Q: A tyrosine, the only aromatic residue in the site, lies among aliphatic side chains on the strands of bacterial large ribosomal subunit protein bL21. How does a 68-residue minibinder meet that surface?

The target: MAYAIFEDSGTQFKVEPGDVLEVDLRPVAEGTDTITFDKVLLISGDAGVKIGQPLVSGATVTAKLLGQIKDDKIFVERFTRRKGFHRRVGHRQKYLAIKIEAING

The starting binder: MEDILERYRSQLSPDNIAHFELMIRLIYELIEEEGRRMSGKERREFTEEFRRGFELAIQRAIEEAANQ

In silico complex, binder last:
Amino acid sequence: MAYAIFEDSGTQFKVEPGDVLEVDLRPVAEGTDTITFDKVLLISGDAGVKIGQPLVSGATVTAKLLGQIKDDKIFVERFTRRKGFHRRVGHRQKYLAIKIEAING
Amino acid sequence: MEDILERYRSQLSPDNIAHFELMIRLIYELIEEEGRRMSGKERREFTEEFRRGFELAIQRAIEEAANQ
Repeated sequence: MAYAIFEDSGTQFKVEPGDVLEVDLRPVAEGTDTITFDKVLLISGDAGVKIGQPLVSGATVTAKLLGQIKDDKIFVERFTRRKGFHRRVGHRQKYLAIKIEAING
Repeated sequence: MEDILERYRSQLSPDNIAHFELMIRLIYELIEEEGRRMSGKERREFTEEFRRGFELAIQRAIEEAANQ
């Protein structure tokens, strides 16, 4: 039941712990296996709904880095079921594959 | 939700208004997506949580501007 919306590279993502998705490439330090998103727009959980103005203060979404994705067709089909949150269509671009681990906030 | 934003519009900066207009769109999509799995009562309670949270966020934005 817990979920969040975060913004990354101008795109909004609705996520739950365990979700696998693709985000734009970014610099990551060697040995990095976790990525933290701090542009959280909305959190829904046991304490109710928190909506940012623009960001939910102190909130983060942490994810495990799965690796670089060369072909996004398989992942795009799963992510497009989240209509309105991911708008990338038909482009061959390199992405980082991640698995959402926790919503903090 | 638009009704809530209109109530406070004169107290919000253009950047605040743009942000909350985006949030309205995202929230409506959330309610539509998640509400498919809910009873009518559950859906109404779910919607009211968002309305309450939305108004609180607007009020916080107004307070933050006042505390600059």

A: With its second and third helices. On helix 2, M23, L26, I27 and L30 cover a largely hydrophobic patch that includes the target's I5, L41 and L42. The tyrosine, Y3, meets the binder's L30 and, from helix 3, F46 and F50. At the other end, the binder's H19, F20, R60, A61 and E64 gather around the target's I51 and the loop from G52 to P54. All structures and outcomes here are computed, and none is measured.

Q: What does M23Y/R60Q do, with one swap on each of those helices?

A: Predicted affinity falls steeply. In the starting binder, M23 rests against the target's L41, L42 and I51, while R60 hydrogen-bonds to the backbone of I51 and leans on Q53. The mutant cannot be placed reliably on the target, and neither swap can be blamed separately. The starting design remains the running best.

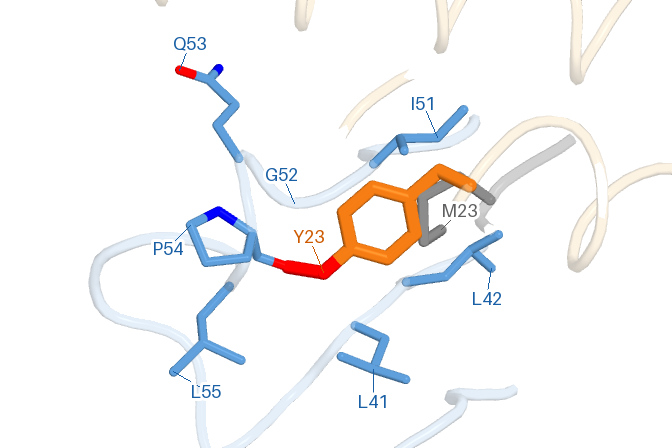
M23Y near the target's L41, L42 and I51, with the old side chain gray, the new one orange and target residues blue. The close-ups each come from a single predicted structure, whose polar contacts are dashed; the text counts only contacts that most of the models share.

Q: How about L26P, in helix 2?

A: It is far inferior by the score. L26 lies against the target's I5 and Q12, and with proline there is no dependable binding pose. Proline lacks the amide hydrogen that a helix uses, so it probably distorts helix 2 as well as removing the leucine's contacts.

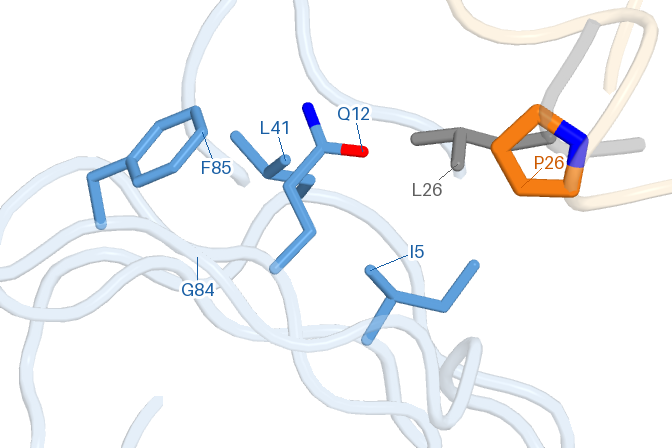
L26P, with the target's I5, Q12 and L41.

Q: And E34M/G53E, on helices 2 and 3?

A: Predicted affinity rises, and this mutant becomes the running best. E34 forms a salt bridge with the target's K14 but also sits near the like-charged E16, whereas M34 makes a nonpolar contact with the target's M1. The binder's G53 only grazes the target's V49 and I51, while E53 has a side chain to lay against both.

Elsewhere, the binder's E29 and R37 gain salt bridges to the target's K14 and E16, respectively, and its E49 hydrogen-bonds to the backbone of target V49, although its H19 and M23 lose some contact. Relieving repulsion and filling a gap may both help, but the credit cannot be divided. Both swaps carry forward.

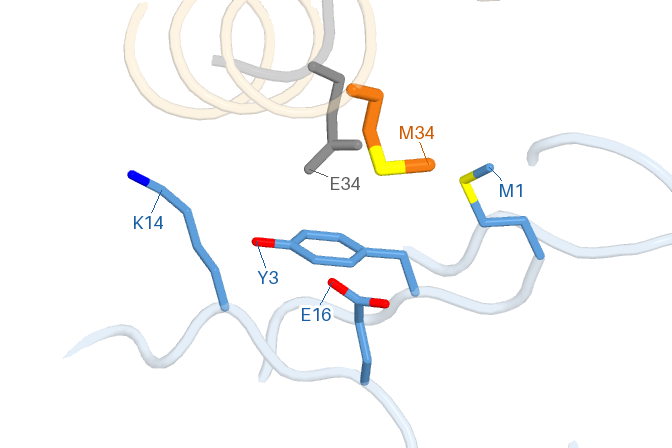
E34M, with the target's M1, Y3, K14 and E16.

Q: What comes of R43A, in helix 3?

A: It is about level by the score. Neither arginine nor alanine keeps steady contact with the target here, which likely explains the indifference. The binder's L30 loses touch with the target's L42 at no evident cost. The swap is not kept.

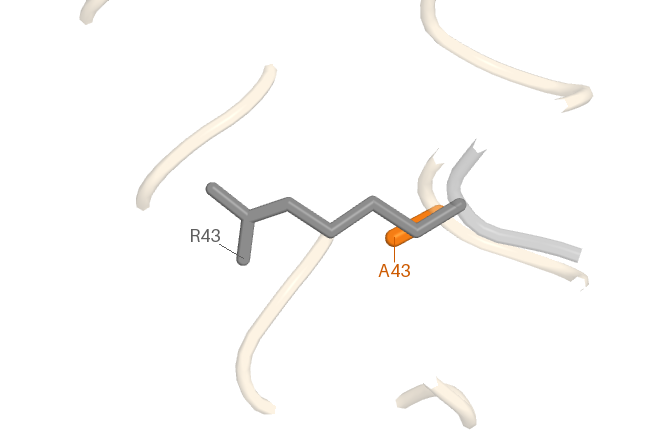
R43A, with no target residue near enough to draw.

Q: What happens with L22S, in helix 2?

A: Predicted affinity falls. L22 rests on the target's Q12, while serine makes no lasting contact, and the binder's L30 again parts from target L42. Serine is probably too short to cover the glutamine, and it also favors a helix less than leucine does.

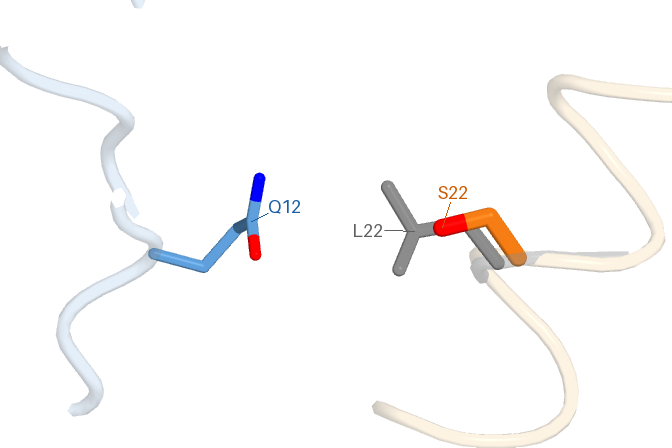
L22S beside the target's Q12.

Q: How does E53R fare, in the binder's helix 3?

A: By the score it is far inferior. Arginine keeps glutamate's contacts with the target's V49 and I51 and even adds a hydrogen bond to the V49 backbone. Farther along, however, the binder's R60 and E64 both lose their hydrogen bonds to the target's Q53. The charge reversal may unsettle that network, so a local gain has to be weighed against the whole interface.

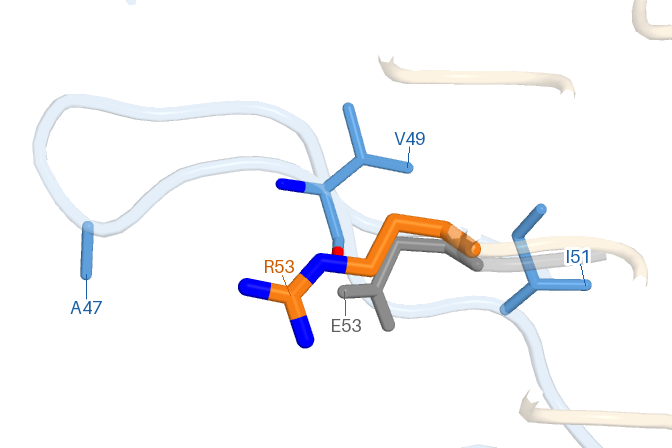
E53R, with the target's A47, V49 and I51.

Q: What about H19Y, in helix 2?

A: This mutant is inferior by the score. H19 hydrogen-bonds to the backbone of the target's G52 and touches P54. Tyrosine bonds to the backbones of both and spreads over more of the loop, but the binder's F20 loses target Q53, and its L30 loses target L42. The larger ring may win its contacts at a neighbor's expense.

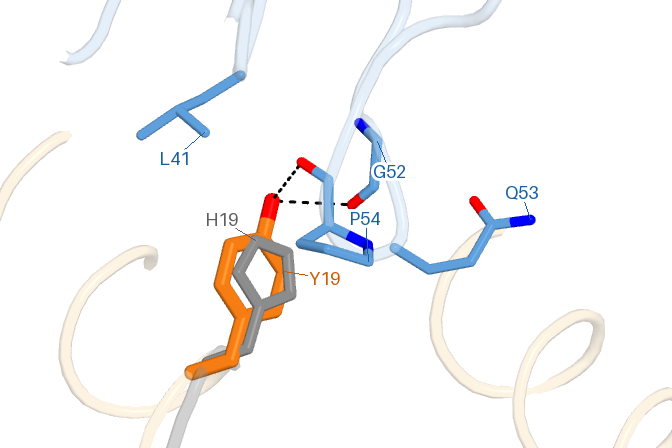
H19Y, with the target's L41, G52, Q53 and P54.

Q: And H19F?

A: Predicted affinity falls sharply. Phenylalanine lies along the target's G52, Q53 and P54 but cannot make histidine's hydrogen bond. The bond from binder E64 to target Q53 goes too, as does the contact from binder L30 to target L42. Taken together, histidine, tyrosine and phenylalanine suggest that a hydrogen bond to this loop matters, and that a compact ring supplies it best.

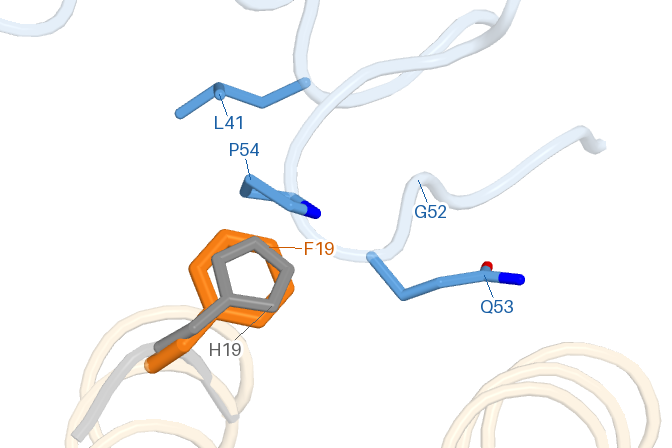
H19F, with the target's L41, G52, Q53 and P54.

Q: What is the effect of R60A, in helix 3?

A: It is inferior by the score. In the running best, R60 hydrogen-bonds to the target's I51 backbone and to Q53, and lies alongside that glutamine. Alanine hardly reaches target Q53, and the binder's E64 loses its own bond there. Arginine seems both to grip the target and to help position E64.

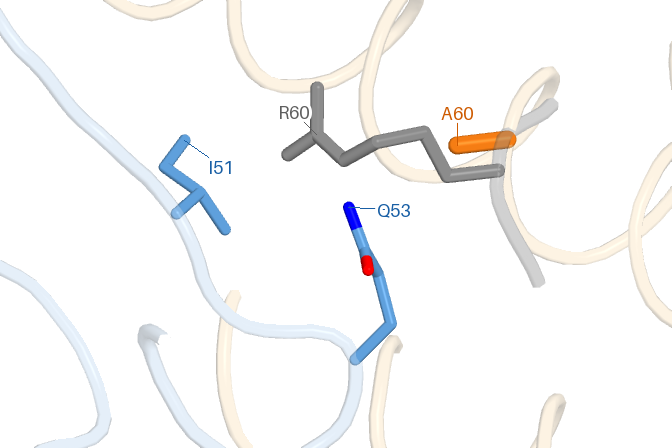
R60A beside the target's I51 and Q53.

Q: How does the binder take E53L?

A: Predicted affinity falls a long way. Glutamate's contacts are with the target's hydrophobic V49 and I51, so leucine might look a natural fit, yet the mutant finds no convincing pose. With no new contacts to examine, the cause stays unclear.

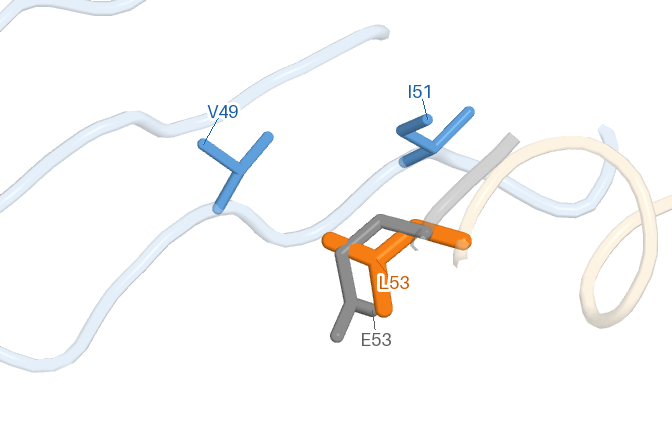
E53L beside the target's V49 and I51.

Q: And E53Q at the same position?

A: Predicted affinity is essentially unchanged. Glutamine sits against the target's V49 and I51 as glutamate does, although binder E49 loses its bond to the target's backbone and binder L30 slips off target L42. The negative charge appears dispensable, provided the side chain keeps this shape and a polar tip. The running best retains E53.

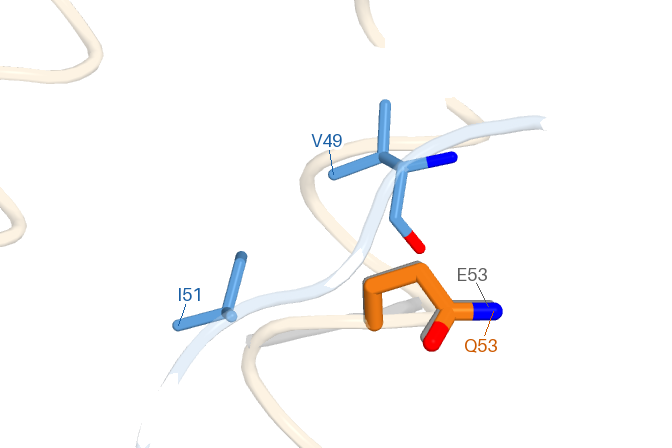
E53Q beside the target's V49 and I51.

Q: What does the pair H19Y/E53V give?

A: A mutant that is far inferior by the score. H19 holds the target's G52 and P54, and E53 covers its V49 and I51, but with both replaced no trustworthy arrangement emerges. H19Y is already unfavorable alone. Valine, branched and poorly suited to helices, may add to the damage, though its effect is not isolated.

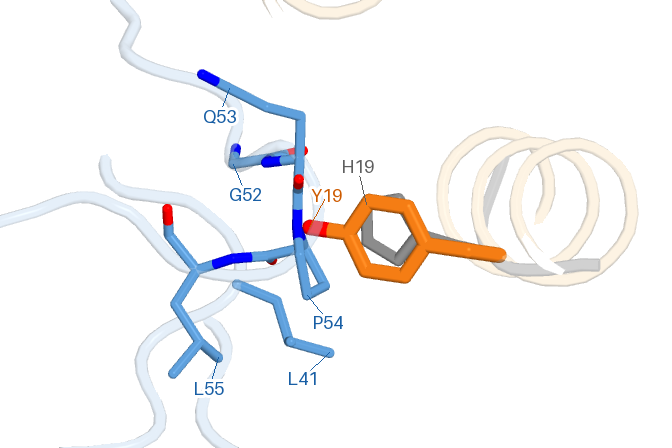
H19Y, with the mutant laid onto the earlier design's pose near the target's G52, Q53 and P54.

Q: What about F50L, in helix 3?

A: It is superior by the score and becomes the running best, on top of E34M/G53E. F50 touches the target's L42 and V49, while leucine touches only V49. On helix 2, L30 and E33 gain contact with the target's K14, E33 takes over the salt bridge from E29, and I27 leaves the target's L42. The smaller side chain may let the helices settle differently, since its own contacts do not explain the gain.

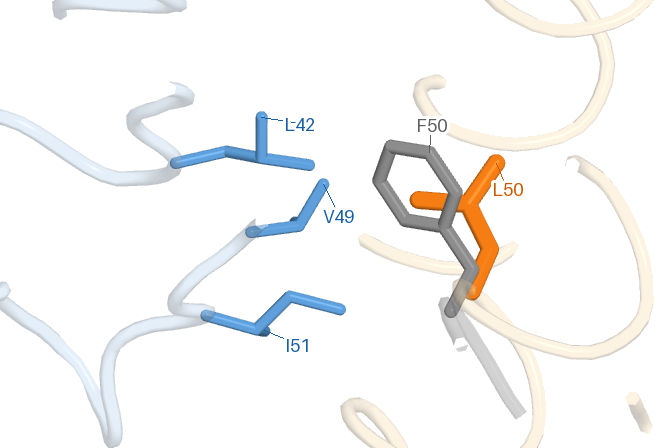
F50L, with the target's L42, V49 and I51.

Q: How does L26F compare with that design?

A: Predicted affinity falls heavily. Phenylalanine keeps leucine's contacts with the target's I5 and Q12 and extends to K14. That lysine loses the binder's L30 and regains a salt bridge with its E29, while binder F46 comes away from target Y3. The ring is probably too bulky for this spot and shifts the surrounding interface.

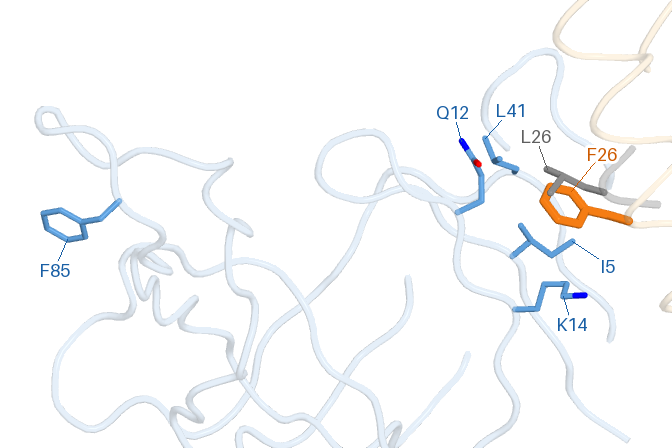
L26F, with the target's I5, Q12 and K14.

Q: And L26K/R60Q?

A: The score rates it far inferior, and its position on the target is uncertain. Lysine puts a charge where L26 meets the target's I5 and Q12, and glutamine shortens the side chain that bonds to the target's I51 and Q53. Either could be costly, and this mutant does not separate them.

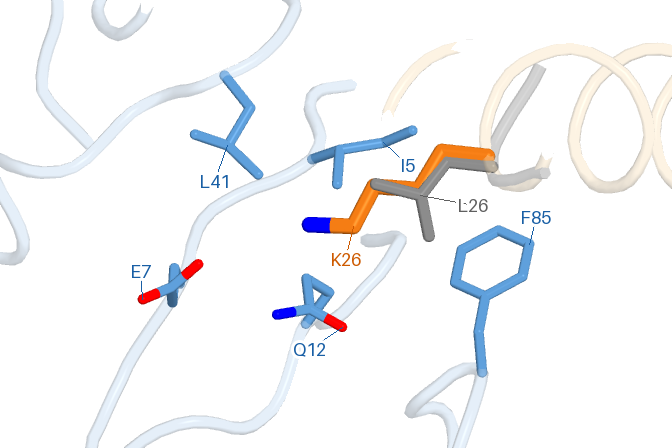
L26K, with the mutant laid onto the earlier design's pose near the target's I5, E7 and Q12.

Q: What does M23Y do by itself?

A: Predicted affinity falls drastically. M23 nestles against the target's L41 and L42, and with tyrosine no reliable complex is predicted. A flexible, nonpolar chain likely fits where a rigid ring with a hydroxyl cannot. This swap could account for the M23Y/R60Q result, though the background differs and R60Q is not thereby shown to be harmless.

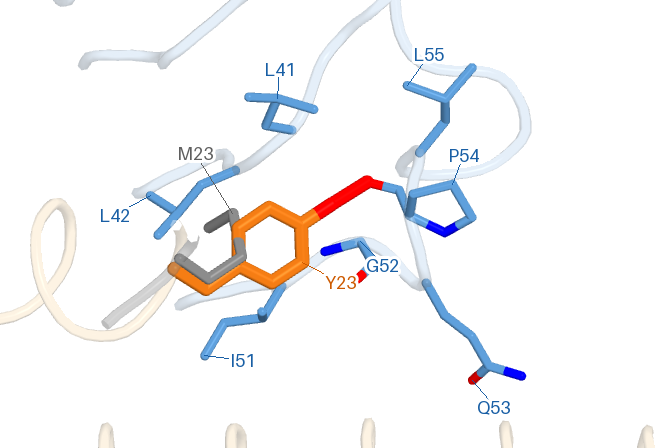
M23Y, with the target's L41, L42 and I51.

Q: How about F46M, in helix 3?

A: It roughly ties by the score. Methionine lies against the target's Y3 as phenylalanine does, which suggests that an aromatic partner is not required. The binder's I27 and E29 regain contact with the target's L42 and K14, respectively, with no clear net benefit. F46 stays.

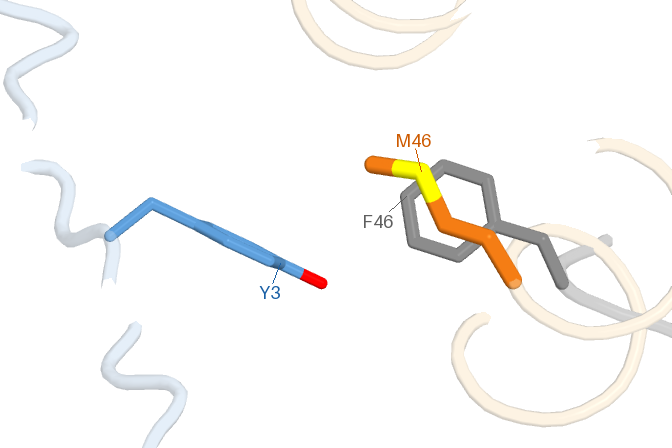
F46M beside the target's Y3.

Q: What follows from L22K/A57R, on helices 2 and 3?

A: A large fall in predicted affinity. L22 meets the target's Q12 and A57 sits against its I51, but the mutant has no well-defined binding pose. Arginine may be too large for alanine's space, and lysine may replace leucine poorly. Their separate shares are unknown.

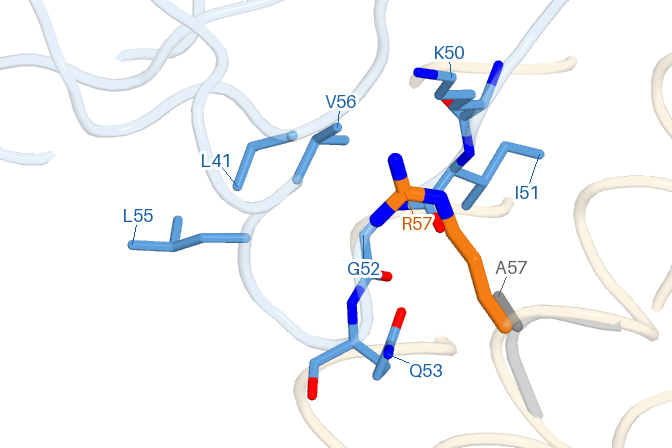
A57R, with the mutant laid onto the earlier design's pose near the target's K50, I51 and G52.

Q: And R60Y?

A: It is far inferior by the score. Tyrosine still touches the target's Q53 but loses arginine's hydrogen bonds to that residue and to the I51 backbone. The binder's L30 and E33 also sit less closely against target K14. As with alanine, the loss of a long hydrogen-bond donor is the likely cost, and bulk does not make up for it.

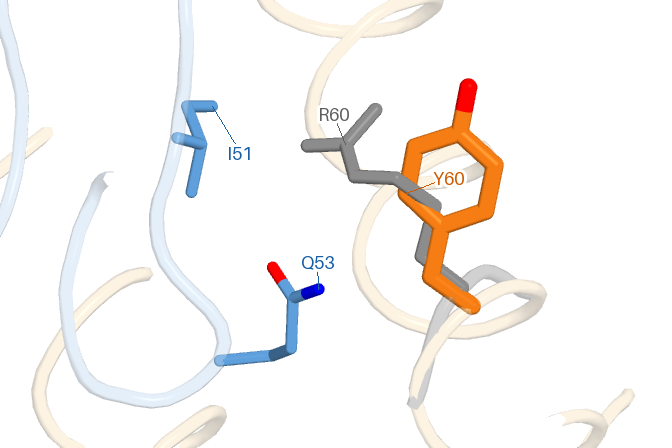
R60Y beside the target's I51 and Q53.

Q: Which design comes out best overall?

A: The one carrying E34M/F50L/G53E. It is far superior to the start by the score, and its interface is predicted with confidence.

Its sequence: MEDILERYRSQLSPDNIAHFELMIRLIYELIEEMGRRMSGKERREFTEELRREFELAIQRAIEEAANQ

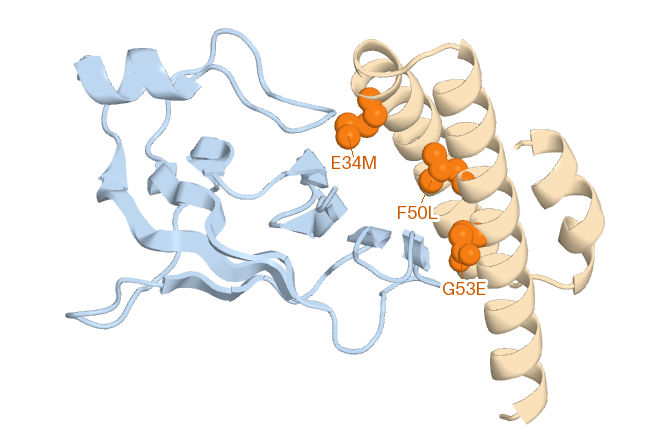
The whole final complex, with the target pale blue, the binder pale orange and the side chains that differ from the start as orange spheres.

Q: So what does this target want from a binder?

A: The predictions favor medium-sized nonpolar side chains over its strands: binder M23 on target L41 and L42, L26 on target I5 and Q12, and L22 on target Q12. Binder position 50 does better with leucine than phenylalanine. The target's Y3 is covered by the binder's L30, M34 and F46, with methionine serving about equally at 46.

Around the target's loop, they favor specific hydrogen bonds, from binder H19 to the G52 backbone, from binder R60 to the I51 backbone and Q53, and from binder E64 to Q53. Over the target's V49 and I51, binder position 53 does best with glutamate or glutamine. The best design also pairs its E33 and R37 with the target's K14 and E16, though no swap tests those binder positions directly.

In the binder, the predictions argue against aromatic rings at 23 and 26, proline at 26, serine at 22, larger rings at 19, leucine or arginine at 53, and alanine or tyrosine at 60. Positive charges at 22, 26 and 57 are suspect too, but only on the evidence of paired swaps. Overall, they favor side chains that fit the strands without crowding and leave the loop's hydrogen bonds intact.